# A helical minibinder against UPF0102 protein HD598_000795

The target was the UPF0102 protein HD598_000795 from Micrococcaceae, or possibly one domain of it, and the binder was an 80-residue miniprotein. All structures and changes in binding described here were computed from modelled interfaces, and none was measured.

Target sequence: MGHNQILGADGEELVRDFVEQRGMHVLDRNWRCAQGELDLVAEDVGYLVAIEVKTRSGVGYGHPAEAVNRTKIARLNRLLRAWALEHSRPFSRQRIDVAAVTMKPSAPPSVDYYSGVTL

Starting design: MTEAERRRALNAELNRLRQIRITLFTIFYTLLYELDQVLKRGPSAKNREMAKILKEMIETVEGMKGTVRGMKEEIRRKLA

Computed backbone of the complex, before any changes:
Amino acid sequence: MGHNQILGADGEELVRDFVEQRGMHVLDRNWRCAQGELDLVAEDVGYLVAIEVKTRSGVGYGHPAEAVNRTKIARLNRLLRAWALEHSRPFSRQRIDVAAVTMKPSAPPSVDYYSGVTL
Amino acid sequence: MTEAERRRALNAELNRLRQIRITLFTIFYTLLYELDQVLKRGPSAKNREMAKILKEMIETVEGMKGTVRGMKEEIRRKLA
């Protein structure tokens, strides 16, 4: 497995733990269809949630909500609706969350979590 | 053991494994940083030896990360 694949997998694993500890239930991981992919799909008290996971190594700063453009959020919403239909789980409420994971030398990794990112 | 006690024990074990994994991630990315620093110093017999040690440690820790991930998944299945 290459370094980028390892970094991404490590980040997704941390985010799964992060959201589970906060009461969310992970329903799917790395779901793919013809139109794209979803990193994590979870349930959070009446919400179906797609969680976009952004993982980096080092000390770079940036707010994932500021870096996630309008086109990406719209795409994630469309993909989440497609997931819901494929899995016979229509919800009245959907949500896009973003998790920014930083893997740091000589320090524990950090997770910055942004609930309900809007356009 | 009651079902409530069983579930509490499984969740405690899962949380301990989550803590261990955070330690393994910290070590892994520290080793990657240290390897990068050694490689920047240029070639020498000492630098080659140090890089070899760091690469072996990185591979070992990556294996440990996989083992802990598998243990966590097994616990998740038991809690399902």

The starting design laid two helices against the target. On the first, Phe25, Phe28 and Tyr29 covered a patch formed by the target's helical residues Ile6, Leu7, Asp10 and Leu14 and its strand residue Met103. The binder's Thr26, Thr30 and Tyr33 met the target loop from Pro105 to Ala107. Arg18 and Arg21 of the first helix, with Lys65, Lys72 and Arg76 of the second, formed salt bridges along the target's acidic stripe of Asp10, Glu13, Asp17 and Glu20.

Each design was made by changing the incumbent, the best binder so far, and was compared with it.

## 1. Positions 26 and 29

The binder's threonine 26 was changed to glutamine and tyrosine 29 to lysine. Thr26 had rested against the target's Ser106 and Ala107, hydrogen-bonding to the latter's backbone. Tyr29 had contacted Leu7, Asp10 and Met103, with a hydrogen bond to Asp10.

The changes were predicted to make the binder bind far worse. It could not be placed reliably on the target, so the loss of the ring and of the loop contact are both only possible causes.

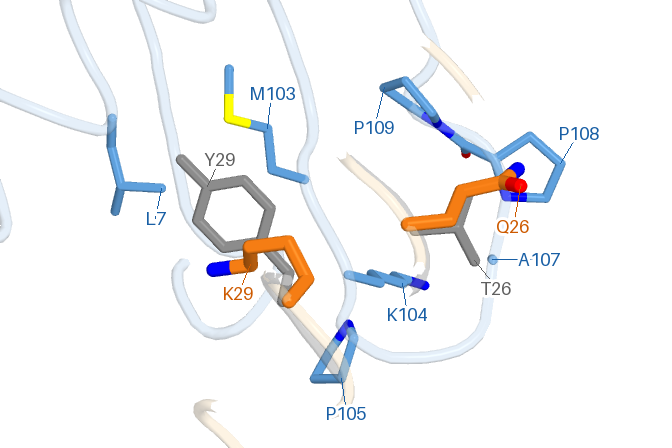
Tyrosine 29 to lysine and threonine 26 to glutamine near the target's Leu7, Met103 and Ala107, with old side chains gray, new ones orange and target residues blue. In every panel, a dashed line is a polar contact in that particular model; a bond that most other predictions lack is treated as absent in the text.

## 2. Position 62

Glutamate 62, on the binder's second helix, was changed to glutamine. Its carboxylate had lain close to that of the target's Asp10.

Following this change, the modelled complex was more stable, and the design became the incumbent. Gln62 settled against the target's Ile6. An amide of nearly the same size probably relieved the repulsion from Asp10 and sat more easily beside a hydrophobic residue.

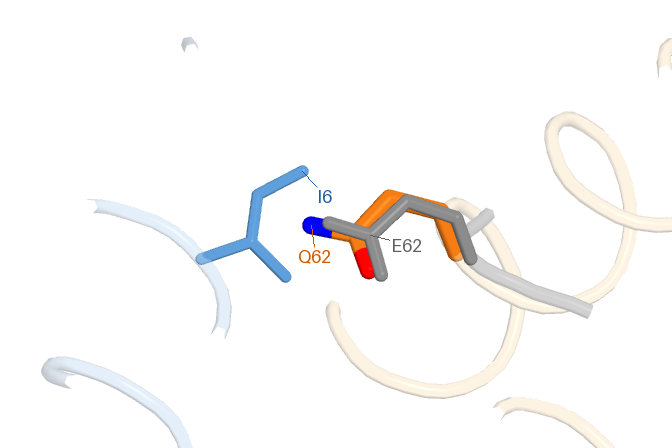
Glutamate 62 to glutamine, with the target's Ile6.

## 3. Position 13

The binder's own glutamate 13, a first-helix residue with no persistent target contact, was changed to arginine.

In predicted binding, the design was about on par with the incumbent, which stayed. Arg13 made no lasting contact either, and was presumably too far from the target's acidic stripe for the charge reversal to matter.

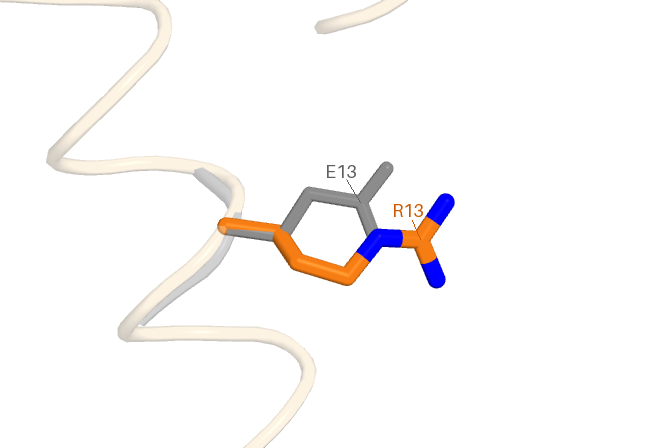
Glutamate 13 to arginine, with no target residue near enough to draw.

## 4. Positions 25 and 62

Phenylalanine 25 and glutamine 62 were both changed to histidine. Phe25 had covered the target's Asp10, Leu14 and Met103, while Gln62 had touched Ile6.

Of the two, the incumbent was by far the better predicted binder. His62 still met Ile6, but His25 reached only Asp10 and Leu14, and the binder's Tyr33 lost a contact with the target's Val59. A smaller, more polar ring may suit the patch poorly, although His62 could share the blame.

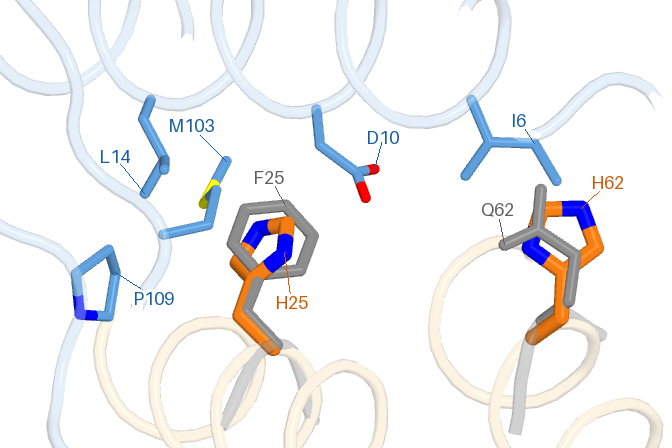
Phenylalanine 25 and glutamine 62 to histidine, with the target's Ile6, Asp10, Leu14 and Met103.

## 5. Positions 28 and 29

Phenylalanine 28 was changed to isoleucine and tyrosine 29 to lysine. Phe28 had leaned on the target's Ile6, and Tyr29 had spanned Leu7, Asp10 and Met103.

The changes made predicted binding far worse, and the binder shifted on the target. Ile28 only grazed Ile6, while Lys29 lay against Pro105 and hydrogen-bonded to the backbone of Lys104 and Ala107. The binder's Phe25 exchanged Leu14 for Leu7 and Pro109, and Thr26 lost its loop hydrogen bond. The rings had probably held the helix in register, which the new contacts did not make up for.

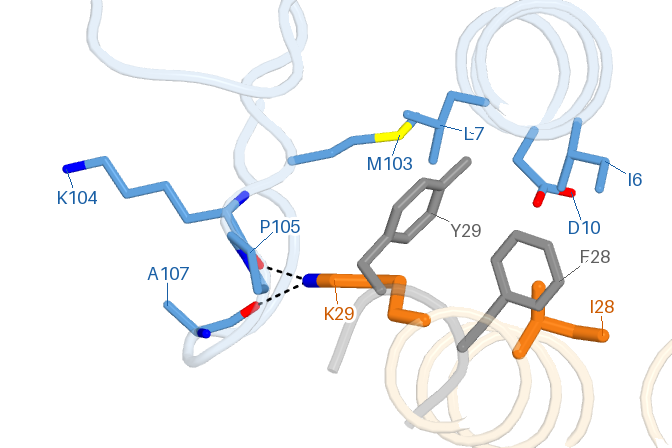
Tyrosine 29 to lysine and phenylalanine 28 to isoleucine, with the target's Ile6, Leu7, Asp10 and Met103 to Pro105.

## 6. Positions 55 and 75

Lysine 55 was changed to arginine and isoleucine 75 to valine. Both lay on the second helix, without sustained contact with the target.

The modelled complex was about equally stable, and neither change was kept. The new side chains also stayed clear of the target, as might be expected of conservative exchanges outside the interface.

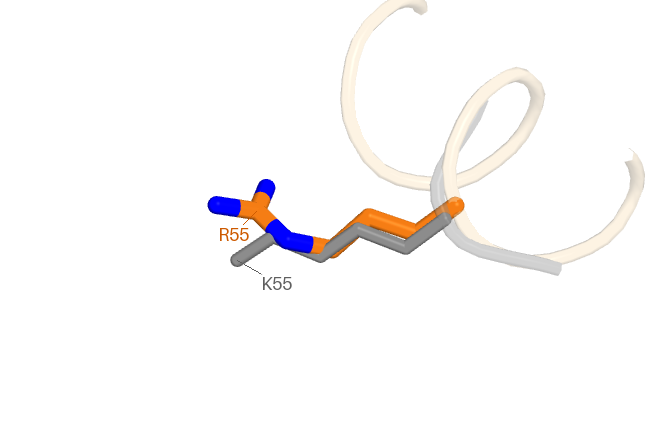
Lysine 55 to arginine, with no target residue within drawing range.

## 7. Positions 25 and 28

Phenylalanines 25 and 28 were both changed to lysine. Between them they had covered the target's Ile6, Asp10, Leu14 and Met103.

In predicted binding, the design was far inferior to the incumbent, and no trustworthy arrangement of the complex emerged. Despite the acids nearby, this patch is largely hydrophobic, and burying charged amines against it was probably costly.

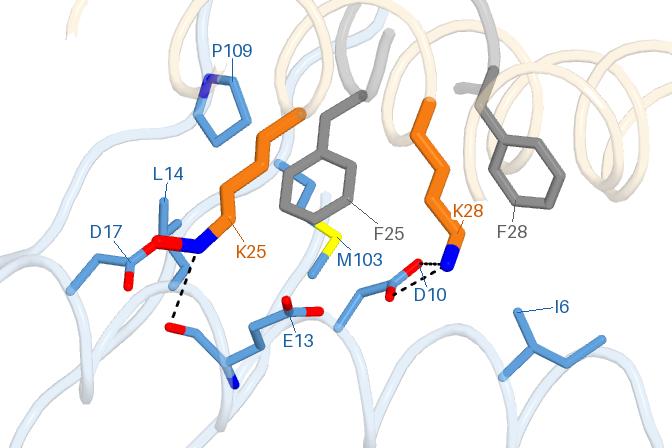
Phenylalanines 25 and 28 to lysine, with the target's Ile6, Asp10, Leu14 and Met103.

## 8. Position 75

Isoleucine 75, which had no regular partner on the target, was changed to valine, this time alone.

Neither design was clearly the better predicted binder, so the incumbent stayed. Val75 also remained outside the interface, where the loss of a methyl group apparently mattered little.

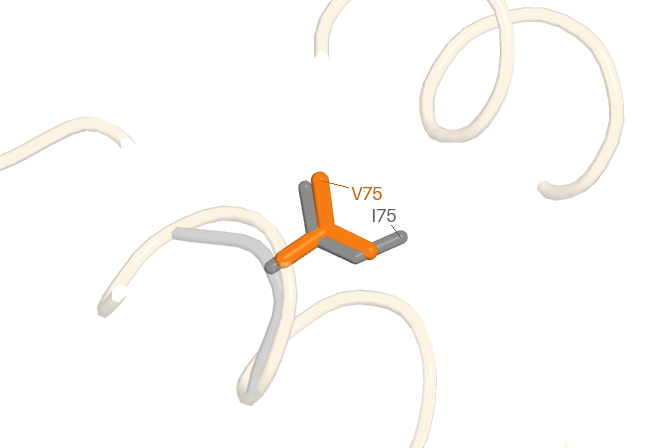
Isoleucine 75 to valine, with no target residue close enough to show.

## 9. Position 36

Aspartate 36, on the first helix, was changed to glutamate. It had only brushed the target's Val59 and Tyr61.

The change made no appreciable difference to predicted binding and was not kept. Glu36 found no stable partner, suggesting that the aspartate's glancing contacts had contributed little.

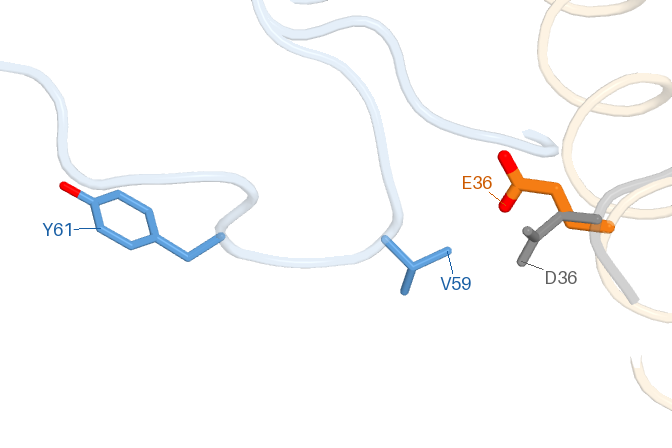
Aspartate 36 to glutamate, with the target's Val59 and Tyr61.

## 10. Positions 25 and 36

Phenylalanine 25 was changed to isoleucine and aspartate 36 to glutamate. Phe25 had lain over the target's Asp10, Leu14 and Met103, and Asp36 at the fringe near Val59 and Tyr61.

Following these changes, the modelled complex was far more stable, and both passed into the new incumbent. Ile25 nestled against the target's Leu14 and Pro109, while Glu36 again had no lasting contact. Since Glu36 alone had been neutral, the gain most likely came from Ile25. A compact hydrocarbon may fit this spot better than a ring pressed against the charged Asp10. The gain came even though the binder's Thr26 lost its hydrogen bond to Ala107 and Arg21 its packing against Glu13.

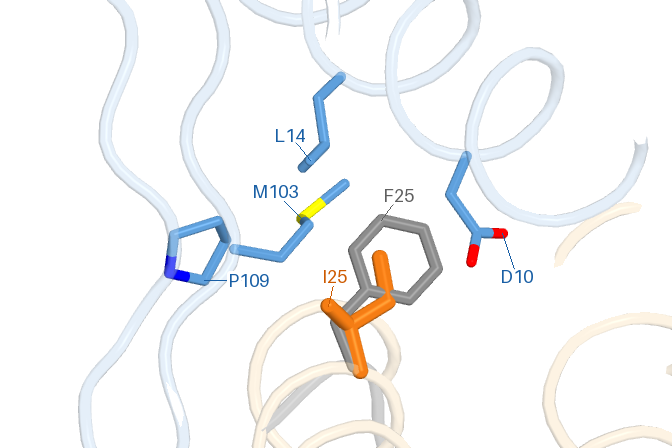
Phenylalanine 25 to isoleucine, with the target's Asp10, Leu14, Met103 and Pro109.

## 11. Positions 30 and 65

Threonine 30 was changed to tryptophan and lysine 65 to histidine. Thr30 had hydrogen-bonded to the backbone of the target's Ser106, and Lys65 had formed a salt bridge with Asp10.

The design was predicted to be far inferior to the incumbent, and its position on the target was uncertain. Tryptophan may have crowded the loop, and a mostly neutral histidine would replace the salt bridge poorly, but the effects could not be separated.

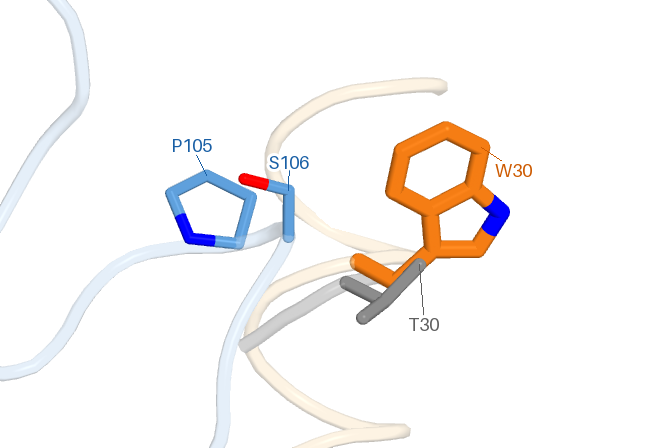
Threonine 30 to tryptophan, with the target's Pro105 and Ser106.

## 12. Position 72

Lysine 72, on the second helix, was changed to leucine. It had formed salt bridges with the target's Glu13 and Asp17.

Of the two, the incumbent was the better predicted binder. Leu72 made no consistent contact. The binder's Arg21 swung from the target's Asp10 to Glu13, and Arg76 lost its bridge to Glu13. The rearranged network apparently could not replace a positive charge set between these acids.

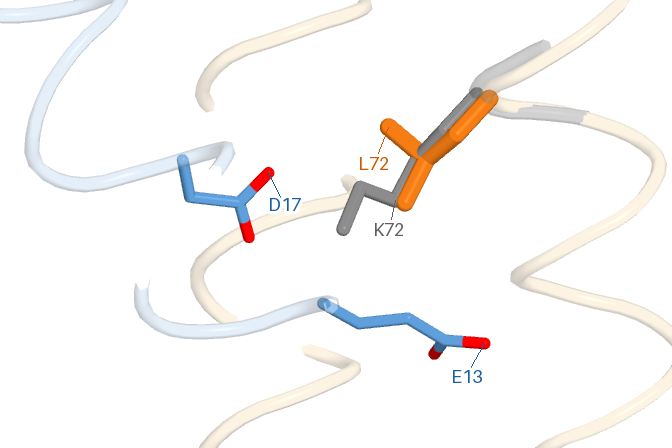
Lysine 72 to leucine, with the target's Glu13 and Asp17.

## 13. Positions 32 and 33

Leucine 32 was changed to histidine and tyrosine 33 to tryptophan. They had rested on the target's His3 and Pro105, respectively.

The changes left predicted binding about the same, and the incumbent stayed. Each new ring kept its predecessor's partner, so this edge of the interface seemed to tolerate different shapes.

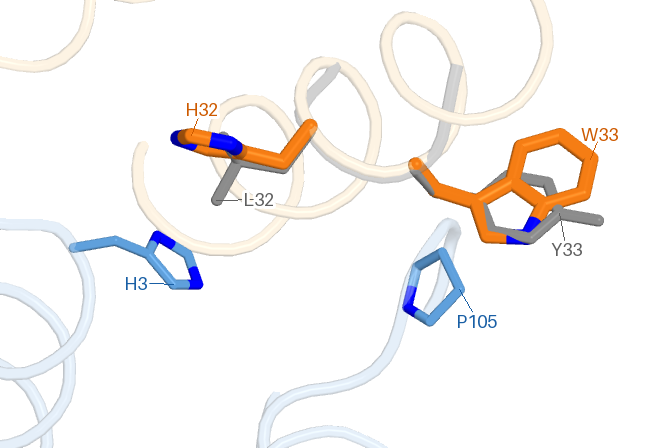
Tyrosine 33 to tryptophan and leucine 32 to histidine, with the target's His3 and Pro105.

## 14. Positions 22 and 62

Isoleucine 22 was changed to proline and glutamine 62 to histidine. Ile22 had lightly touched the target's Leu14, Pro108 and Pro109, and Gln62 had met Ile6.

The modelled complex was far less stable. The binder's Pro22 lay against Pro109 and His62 against Ile6, while Thr26 regained its loop hydrogen bond and Arg69 lost a salt bridge with Glu13. These shifts hardly explain so large a loss. Proline, lacking a backbone amide hydrogen, may have strained the first helix, though His62 could also have contributed.

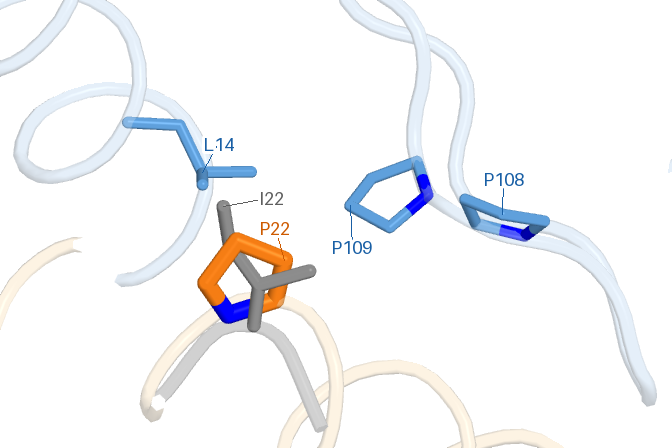
Isoleucine 22 to proline, with the target's Leu14, Pro108 and Pro109.

## 15. Positions 28 and 29

Phenylalanine 28 was changed to leucine and tyrosine 29 to phenylalanine. Phe28 had covered the target's Ile6, while Tyr29 had contacted Leu7 and Met103 and hydrogen-bonded to Asp10.

In predicted binding, the design was far inferior to the incumbent. Leu28 only skimmed Ile6 and Asp10. Phe29 touched Leu7, Ser57, Val59 and Met103 to Pro105, but had no hydroxyl to offer Asp10. The binder's Ile25 moved from Pro109 to Met103, and Gln62 left Ile6. Broader contact at position 29 apparently did not offset the missing hydrogen bond, the thinner cover on Ile6, or both.

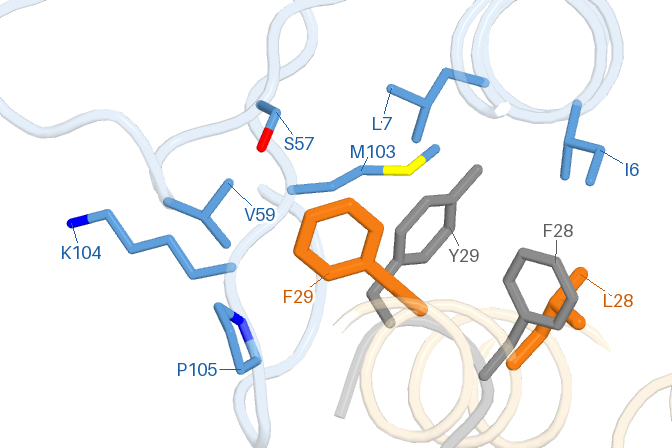
Tyrosine 29 to phenylalanine and phenylalanine 28 to leucine, with the target's Ile6, Leu7, Val59 and Met103.

## 16. Positions 15 and 22

Asparagine 15 was changed to isoleucine and isoleucine 22 to alanine. Asn15 had hydrogen-bonded to the target's Gln21, and Ile22 had grazed Leu14, Pro108 and Pro109.

Of the two, the incumbent was the better predicted binder. Ile15 made no lasting contact and Ala22 met Pro109, while the binder's Ile25 gained Met103 and Thr26 its bond to Ala107. Losing the hydrogen bond to Gln21, or the bulk at position 22, may have outweighed these gains.

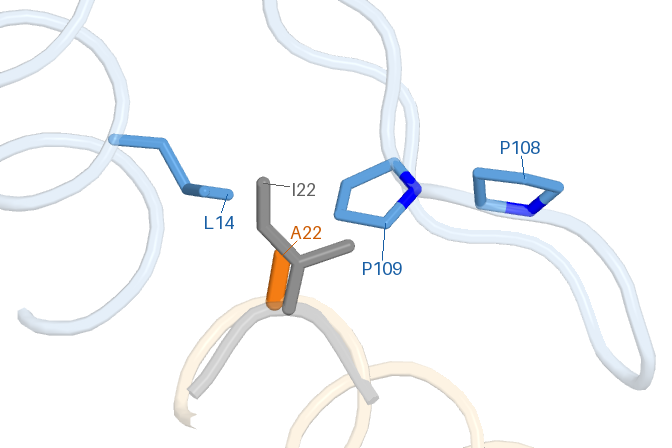
Isoleucine 22 to alanine, with the target's Leu14, Pro108 and Pro109.

## The final design and what the target favored

Design 10 was the best overall, carrying glutamate 62 to glutamine, phenylalanine 25 to isoleucine and aspartate 36 to glutamate. It was predicted to bind far better than the start, with a confidently modelled interface.

Final design: MTEAERRRALNAELNRLRQIRITLITIFYTLLYELEQVLKRGPSAKNREMAKILKEMIETVQGMKGTVRGMKEEIRRKLA

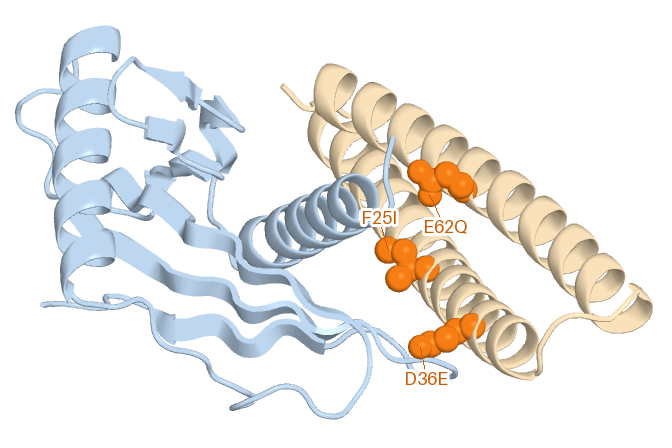
The final complex, with the target pale blue, the binder pale orange and side chains that differ from the start as orange spheres.

At the center of the interface, the predictions favored a compact hydrophobic side chain at binder position 25, against the target's Leu14 and Pro109. Beside it they favored Phe28 over the target's Ile6, and Tyr29 both covering Leu7 and Met103 and hydrogen-bonding to Asp10. The best design also kept small threonines at 26 and 30 along the target loop and Asn15 opposite Gln21. These residues, like Phe28 and Tyr29, were only changed alongside others, so their individual worth remained uncertain.

Along the target's acidic stripe, the predictions favored a neutral glutamine at binder position 62 and a positive charge at 72, within a network that included Arg18, Arg21, Lys65, Arg69 and Arg76. The binder's positions 13, 32, 33, 36, 55 and 75 tolerated the changes tried. The predictions argued against an acid beside the target's Asp10, polar or charged residues on the hydrophobic patch and, more tentatively, bulk at position 30 or proline within the first helix.